The target is a DUF5067 domain-containing protein from Staphylococcus, possibly just one domain of it. Its site spans several helices, loops and short strands, mixing hydrophobic patches with polar and charged groups. The binder is a 76-residue minibinder with three helices.

Target sequence: MKKALIILFGSLLLLSACNNKENDSTDSSKISDTTTSTDTSKSSKVDDNKVQFKNDTLVLKKAVLKIKHVFLVNDMDSKNKHKLLAFEYEVKSKTNDKAITATNVWMASLNATQDSKDTVNNLELGSTLSTGKFESWHKHSDDAIKKGGTAKGIITYQLQNDKEVTLTATQGIVGKKLGSKKIDISKLKTVDYSLSDDIQKETNNN

Starting binder: MRRRESPEDRRERILERNRMNRDLNKLVHRHRRRARTLGEPEAAAAAFAELAEEEGDGVDIFELERMLLRLLRIFE

Predicted structure:
Amino acid sequence: MKKALIILFGSLLLLSACNNKENDSTDSSKISDTTTSTDTSKSSKVDDNKVQFKNDTLVLKKAVLKIKHVFLVNDMDSKNKHKLLAFEYEVKSKTNDKAITATNVWMASLNATQDSKDTVNNLELGSTLSTGKFESWHKHSDDAIKKGGTAKGIITYQLQNDKEVTLTATQGIVGKKLGSKKIDISKLKTVDYSLSDDIQKETNNN
Amino acid sequence: MRRRESPEDRRERILERNRMNRDLNKLVHRHRRRARTLGEPEAAAAAFAELAEEEGDGVDIFELERMLLRLLRIFE
């Protein structure tokens, strides 16, 4: 009698057919029309209208994601003591769509892999860094971002080996590849993290 | 000011969130893979069925479905 998982989730099939396109009004947004012909500060400017992944900036139709910091983490609460690769990032929303959160934009558009001897492996997510000095990066990461607003996010991956990590961007889960970034983890700083210690410090300081 | 959540309850909530995010990420990878050979609706259904079978009763299937639908909506 476990067929309900297969058939009743058929309604999922109908909903993924491009249901939710635009609740943005026409908004006469001058944003899409910044057509200046000469742009002298090119190195510091990202074209918010070109869907691409370049210079640590992912531009999507509904959002812009910027990677701010990349570092290694020792999870001191973990029994197997594996290292995590952590990303601190910011997401600006172009819409009032409630699905636009920092976490959702990352999860829907970015994927981390490492090579092994014979395969390219997707990295599993690691522990969320949600307390202590990381709280400000996590605190609003699941909150809907208002049009024009920005929220911080943080995500970790469990490293499988010491080889470089490839972070690949796509235009949606099933979408076209927008680019990739190779990350040499041997040069990254490492920080220690303990959820238990952070919660204990919160208790002691209140 | 009264405390609403004990330290242990806070820790459990955080750990549960970690599990949900890991399951969602697994679901995303399965959906992407199935979509290479199936249409989008069929790929999502197949990915759900596979994850639910592998993880058994420890998976909140309805919450994961809502989370996946929100991810898909971003690109509508």

However plausible they look, the structures and binding effects described here are computed, not measured. Each candidate is compared with the parent, the best design so far, and every replacement is in the binder.

What do R73E and E76R do at the binder's tail? R73 makes a backbone hydrogen bond to target K62, and E76 rests against target C18. The candidate comes out level in the prediction. E73 only grazes K62 and R76 only grazes target K61, but binder I74 now supplies a backbone bond to K62, which may compensate.

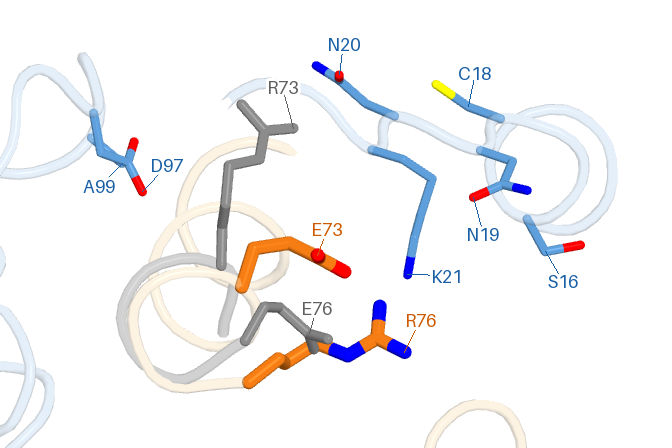
E76R and R73E near target C18, D97 and A99, with old side chains gray, new ones orange and target residues blue. Only one of the repeated predictions is pictured each time, with dashes for its possible hydrogen bonds; the text counts only contacts that most of the models share.

How do P41L, A52M, L71Q and E76Y fare together? In helix 2, P41 brushes target L13 and S16, while A52 has no steady contact. L71, in helix 3, nestles among target N104, M107, A108 and I173, and E76 meets C18. This candidate falls far behind in the prediction. The pose shifts, Q71 loses its partners, and L41 and Y76 reach target I173. A polar amide probably suits that largely hydrophobic patch poorly, though the effects cannot be separated.

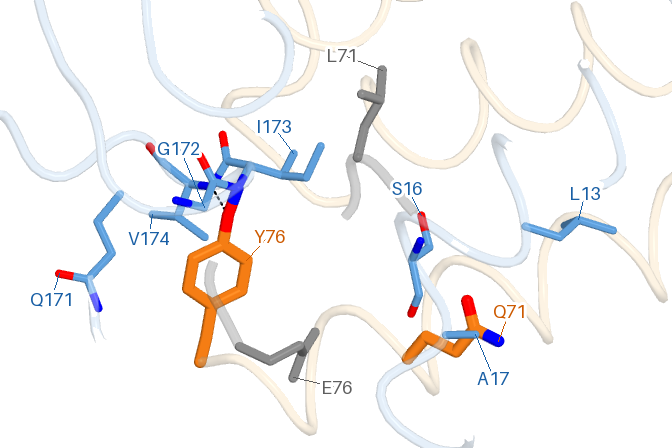
L71Q and E76Y near target G172, I173 and V174, with the old binder laid onto the new pose.

What about R22Q with L71Y? R22, in helix 1, lies against target L125, and L71 occupies the patch beside target M107. The pair comes out far behind in the prediction. Q22 adds a hydrogen bond to the L125 backbone and Y71 keeps the leucine's partners, yet the pose shifts and binder R11 loses its salt bridge to target D77. The ring may be too bulky to sit as leucine does.

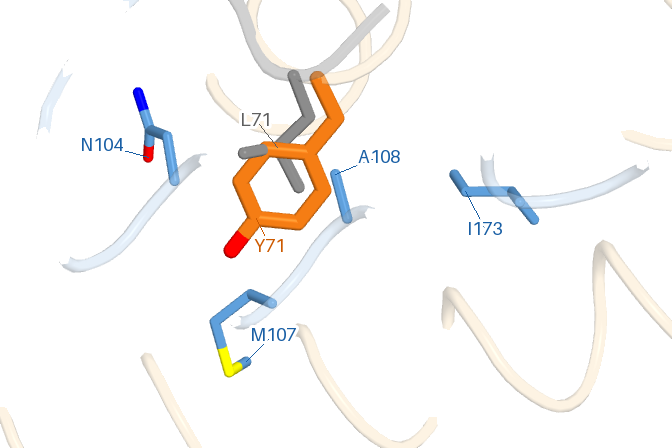
L71Y with target N104, M107, A108 and I173.

What follows from P41V and E76L? P41 lightly touches target L13 and S16, and E76 contacts target C18. The prediction puts this candidate behind. V41 meets target L8, L76 skims K62, and the binder shifts, again losing the bridge to D77. The shift may outweigh the new hydrophobic contact, but its cause is unclear.

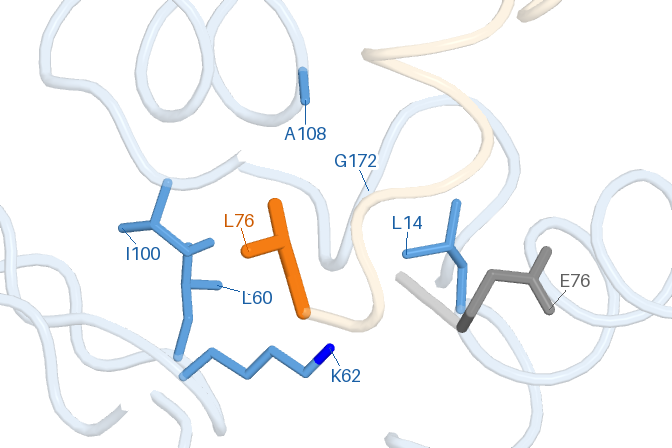
E76L near target L60, K62 and I100, with the old binder laid onto the new pose.

Where do R11K, E40H, R70F and L71V lead? R11 pairs with target D77 and hydrogen-bonds to S196, E40 touches V174, R70 grazes A99 and N104, and L71 sits in its patch. The result is behind in the prediction. K11 keeps the S196 bond and meets target L195 and I199, but loses the salt bridge. H40 still touches V174, and F70 settles against A99. V71 retains leucine's partners, although a shorter, branched side chain may fill the space less well. No single replacement can be blamed.

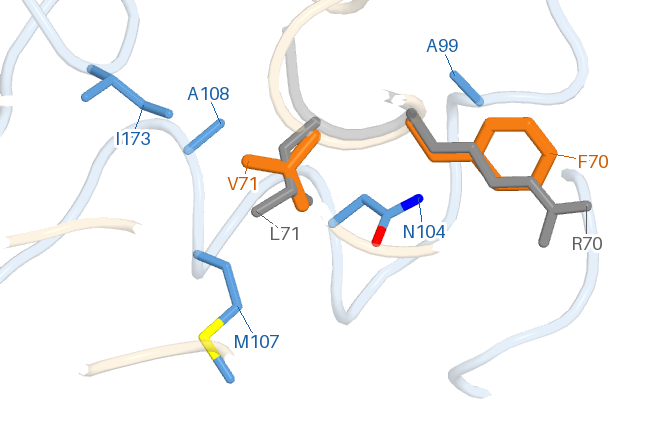
L71V and R70F with target A99, N104, M107, A108 and I173.

What happens with R17E and L68V? R17, in helix 1, forms a salt bridge with target D142, while L68 only brushes target I173. The candidate comes out behind in the prediction. E17 merely grazes target H138, V68 has no steady partner, and the pose shifts. Reversing the charge opposite an aspartate is the likelier cause, since L68 had little contact to lose.

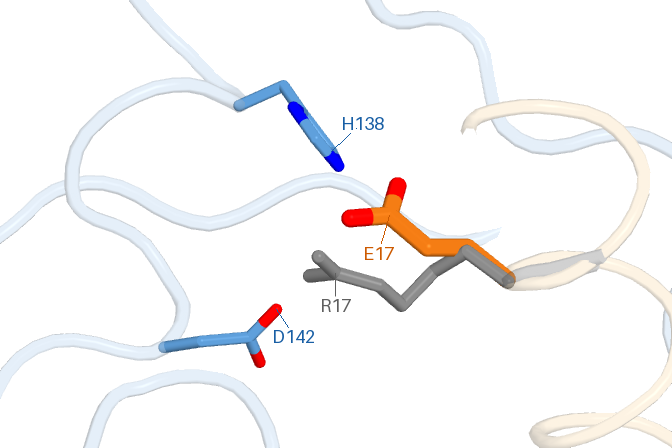
R17E with target H138 and D142.

How does the binder respond to H29N, P41E, R73I and E76R? H29, in helix 1, hydrogen-bonds to target N111 and touches N122. P41 skims target L13 and S16, R73 bonds through its backbone to K62, and E76 meets C18. The prediction leaves it level with the parent. N29 keeps only N122, and the other new residues make little or no contact. The bond to N111 seems dispensable, perhaps offset by a new one from binder N25 to the target L123 backbone.

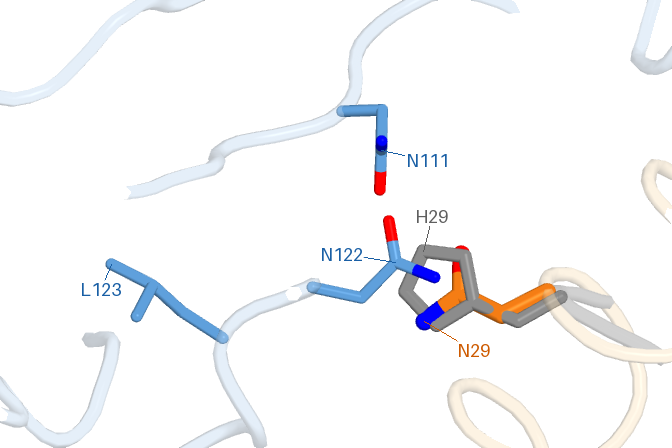
H29N with target N111, N122 and L123.

What comes of L24K, R70M, L71F and E76M? L24 in helix 1 and L71 in helix 3 both contact target M107, while R70 grazes A99 and N104 and E76 touches C18. This set lands far behind in the prediction. K24 makes no steady contact, and F71 keeps only A108 and I173. M70 reaches N104 and the M76 backbone bonds to target K61, but the pose shifts and the bridges to D77 and D142 vanish. Disturbing both leucines around M107 is a plausible cause.

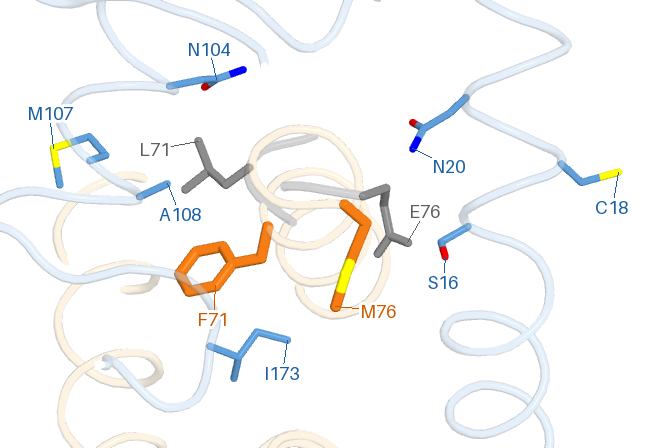
L71F and E76M with target C18, N104, M107, A108 and I173.

What do R11E and N25Q bring to helix 1? R11 engages target D77 and S196, and N25 lies against target L125. The candidate comes out ahead in the prediction and becomes the parent, carrying both forward. Q25 hydrogen-bonds to the backbones of target L123 and L125 and rests along E124 and L125, so its extra methylene probably gives the amide useful reach. E11 contacts L195 and I199 but sits near the like-charged D77. Glutamine offers the easier explanation, though neither replacement is tested alone.

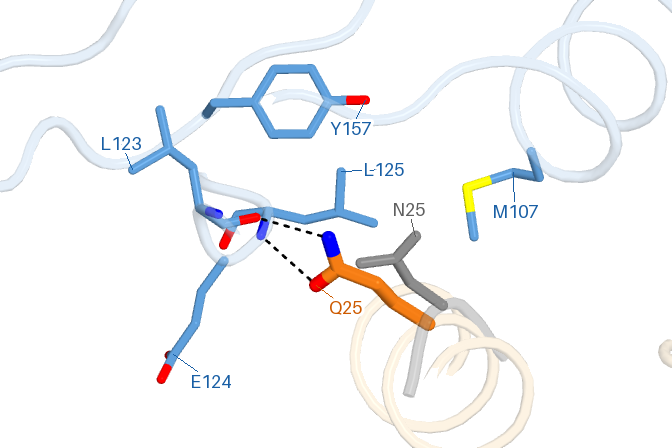
N25Q with target L123, E124 and L125.

How does this parent take N18D, H31Y, I61L and E63R? N18 hydrogen-bonds to the side chain and backbone of target T128, and H31 leans on I173 and V174. I61 and E63, in helix 3, have no steady contacts here. The prediction places the candidate ahead, so the next parent inherits all four. D18 keeps the T128 bonds and also touches S127, while binder R17 gains a bond to T128. Y31 meets the same partners as histidine, and L61 and R63 remain uninvolved. Aspartate may be a stronger hydrogen-bond acceptor and tyrosine a broader cover for the hydrophobic loop, but the credit cannot be divided.

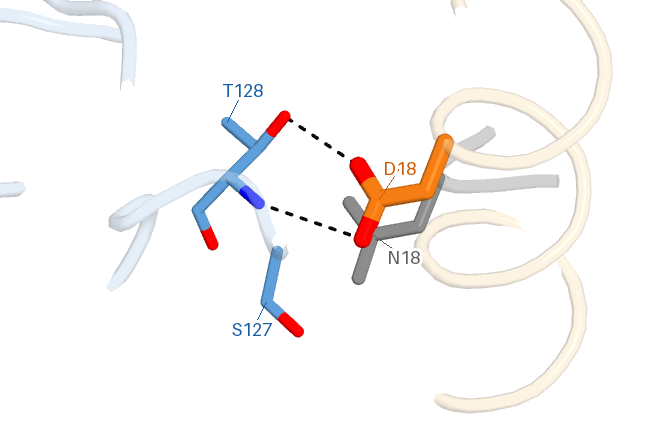
N18D with target S127 and T128.

What is the effect of R10W with I74A? R10, in helix 1, touches target I199 and pairs with E202. I74, in helix 3, sits among target A99, I100, N104 and V105. The candidate comes out even in the prediction. W10 trades the salt bridge for packing against T131, I199 and E202, and A74 is left with a backbone bond to K62. Binder F75 now reaches I100, perhaps covering for the smaller residue.

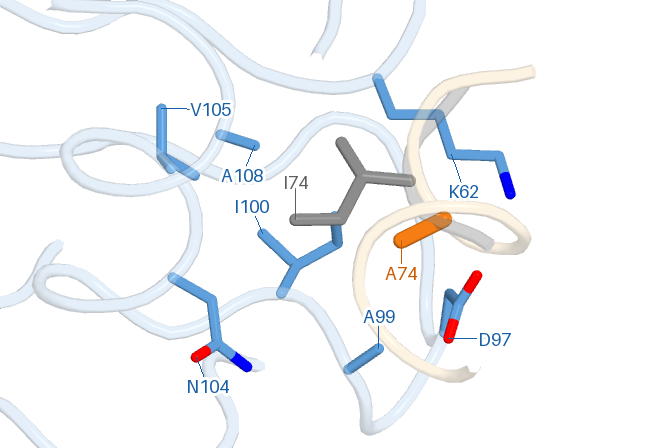
I74A with target K62, A99, I100, N104 and V105.

And if I74A is paired with F62P? F62, in helix 3, has no steady contact, while I74 has its cluster around target I100. Again the prediction is level. P62 stays clear of the target, and A74 only skims K62, D97 and A99. Binder F75 picks up I100 and N104, supporting the idea that a neighbour can compensate.

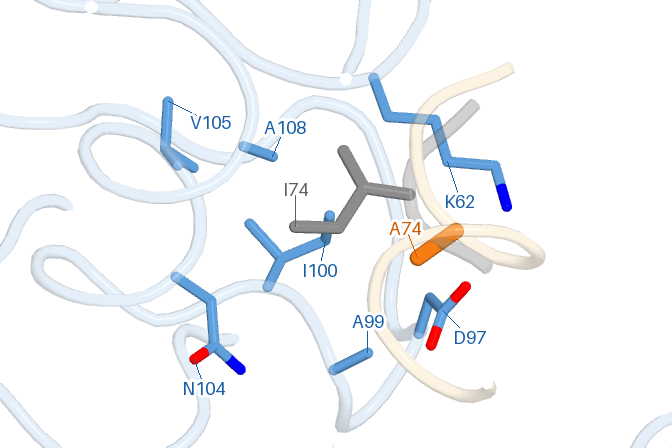
I74A with target K62, D97, A99, I100 and N104.

How do R32P and F48W compare with the parent? R32, in helix 1, lies against target I173 and hydrogen-bonds to its backbone, and F48, in helix 2, touches target L8. They come out behind in the prediction. P32 still touches I173 but cannot donate that bond, and W48 has no steady contact. Proline may also distort the helix, which would fit binder A35 losing target V174.

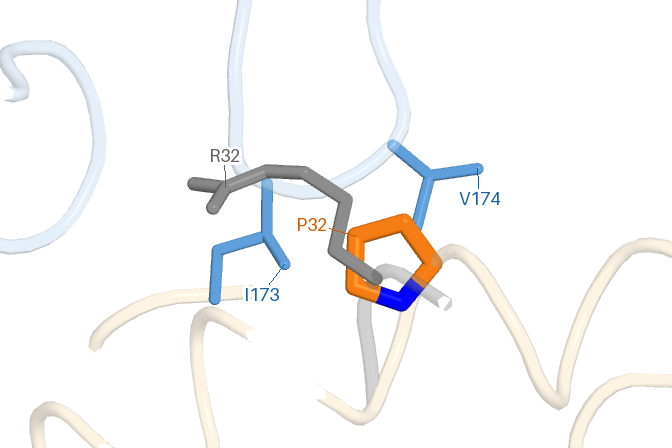
R32P with target I173 and V174.

What results from E11W, R22Y, Y31E and R32M, all in helix 1? E11 contacts target L195 and I199, R22 lies along E124 and L125, Y31 covers I173 and V174, and R32 bonds to the I173 backbone. The candidate ends up behind in the prediction, in a different pose. W11 adds contact with S196, and Y22 hydrogen-bonds to Q158 and the L125 backbone. However, E31 loses its partners and M32 touches I173 without bonding to it. The weaker hold on that loop may outweigh the gains.

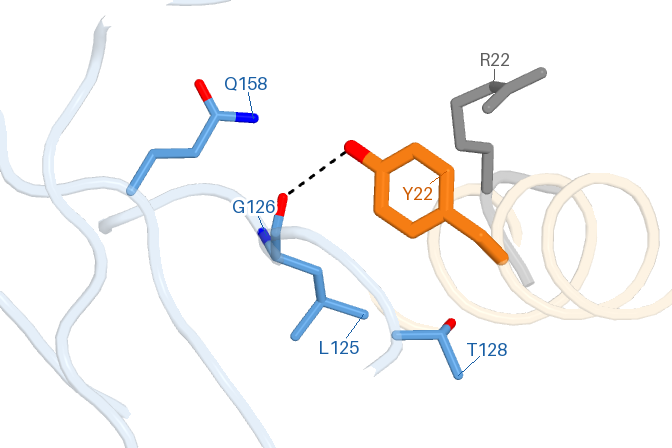
R22Y with target L125, G126 and Q158, with the old binder laid onto the new pose.

Where do I14T, V28I, A49R and E76D leave things? In helix 1, I14 touches target L195 and V28 touches I173. A49 skims target L8, and E76 skims N19 and K62. The prediction has them level with the parent. T14 keeps L195, I28 adds M107, R49 has no steady partner, and D76 remains peripheral. Threonine and isoleucine are beta-branched like the residues they replace, which may preserve the fit.

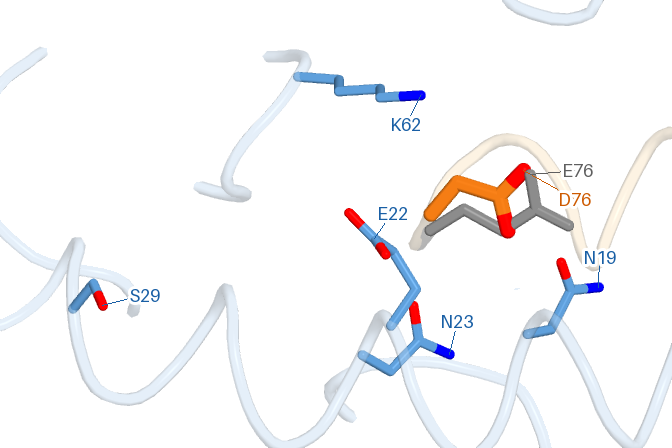
E76D near target N19 and K62.

What about A35S and F48L? A35, in helix 1, rests against target V174, and F48 against target L8. This pair also comes out even in the prediction. S35 only brushes V174 and L48 makes no steady contact, suggesting that neither original contact contributes much.

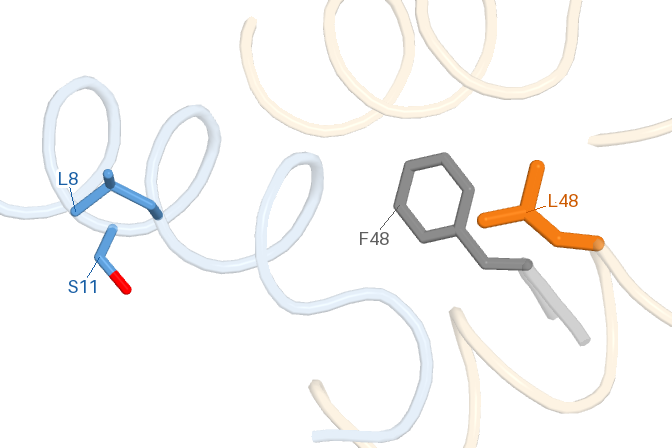
F48L with target L8 and S11.

How does V28I fare with R73E? V28 touches target I173. In this parent, R73 forms a salt bridge with target D97, lies against D97 and A99, and bonds through its backbone to K62. The candidate is level in the prediction. I28 again reaches M107, and E73 keeps the packing and backbone bond despite facing a like charge. The salt bridge apparently matters little, unless I28 masks its loss.

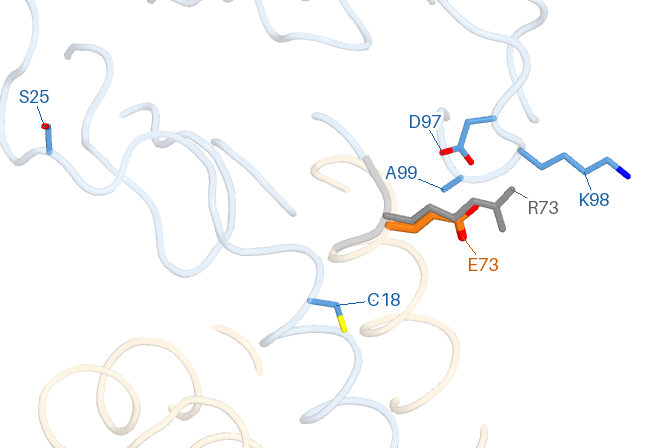
R73E with target D97, K98 and A99.

What do F48W, A49L, R73Q and E76L do together? F48 touches target L8 and A49 grazes it, R73 engages D97, A99 and K62, and E76 skims N19 and K62. The candidate comes out level in the prediction. W48 meets target F9, L49 has no steady partner, Q73 hydrogen-bonds to D97, and the backbones at 73 and 76 bond to K62. These positions seem permissive, and tolerance of F48W here points toward proline as the trouble in the earlier R32P pair.

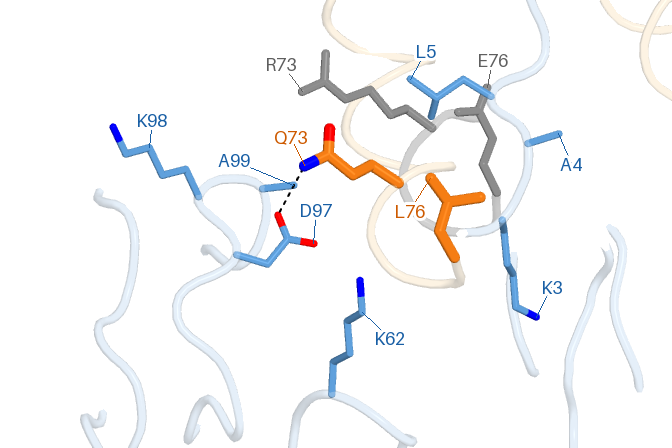
R73Q and E76L near target K62, D97 and A99.

The best design overall carries R11E, N18D, N25Q, H31Y, I61L and E63R. It comes out ahead of the start in the prediction, with a confidently modelled interface.

Final binder: MRRRESPEDREERILERDRMNRDLQKLVHRYRRRARTLGEPEAAAAAFAELAEEEGDGVDLFRLERMLLRLLRIFE

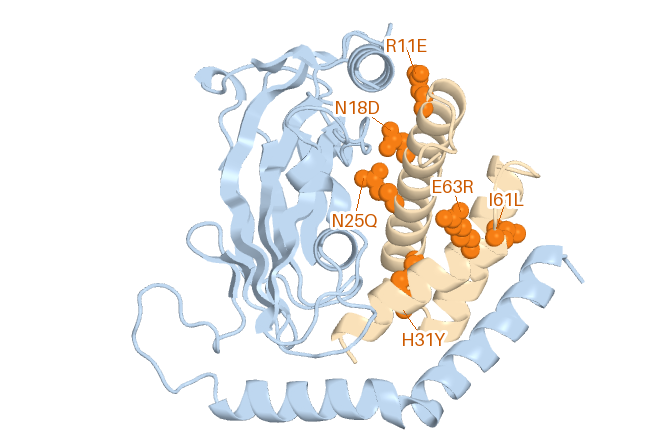
The whole final complex, with the target pale blue, the binder pale orange and side chains that differ from the start as orange spheres.

For this target, the predictions favor an interface carried by binder helices 1 and 3. Along helix 1, they favor arginine at 17 facing target D142, a hydrogen-bond acceptor such as aspartate at 18 beside T128, and glutamine at 25 reaching the L123 and L125 backbones. Tyrosine at 31 and arginine at 32 hold the target's I173 loop.

Hydrophobic side chains suit binder positions 24 and 28, near target M107 and I173. In helix 3, the predictions favor leucine at 71, since every candidate replacing it falls behind, though always alongside other changes. F75, against target L60, A108, Q171 and G172, is never varied, so its importance is inferred from contacts alone.

Binder positions 10, 48, 73 and 74 appear tolerant, and salt bridges to target D77, D97 and E202 seem optional. The replacements to avoid, as far as these combined changes show, are polar or aromatic residues at 71, lysine at 24, glutamate at 17 or 31, and residues at 32 that give up the backbone hydrogen bond, including proline.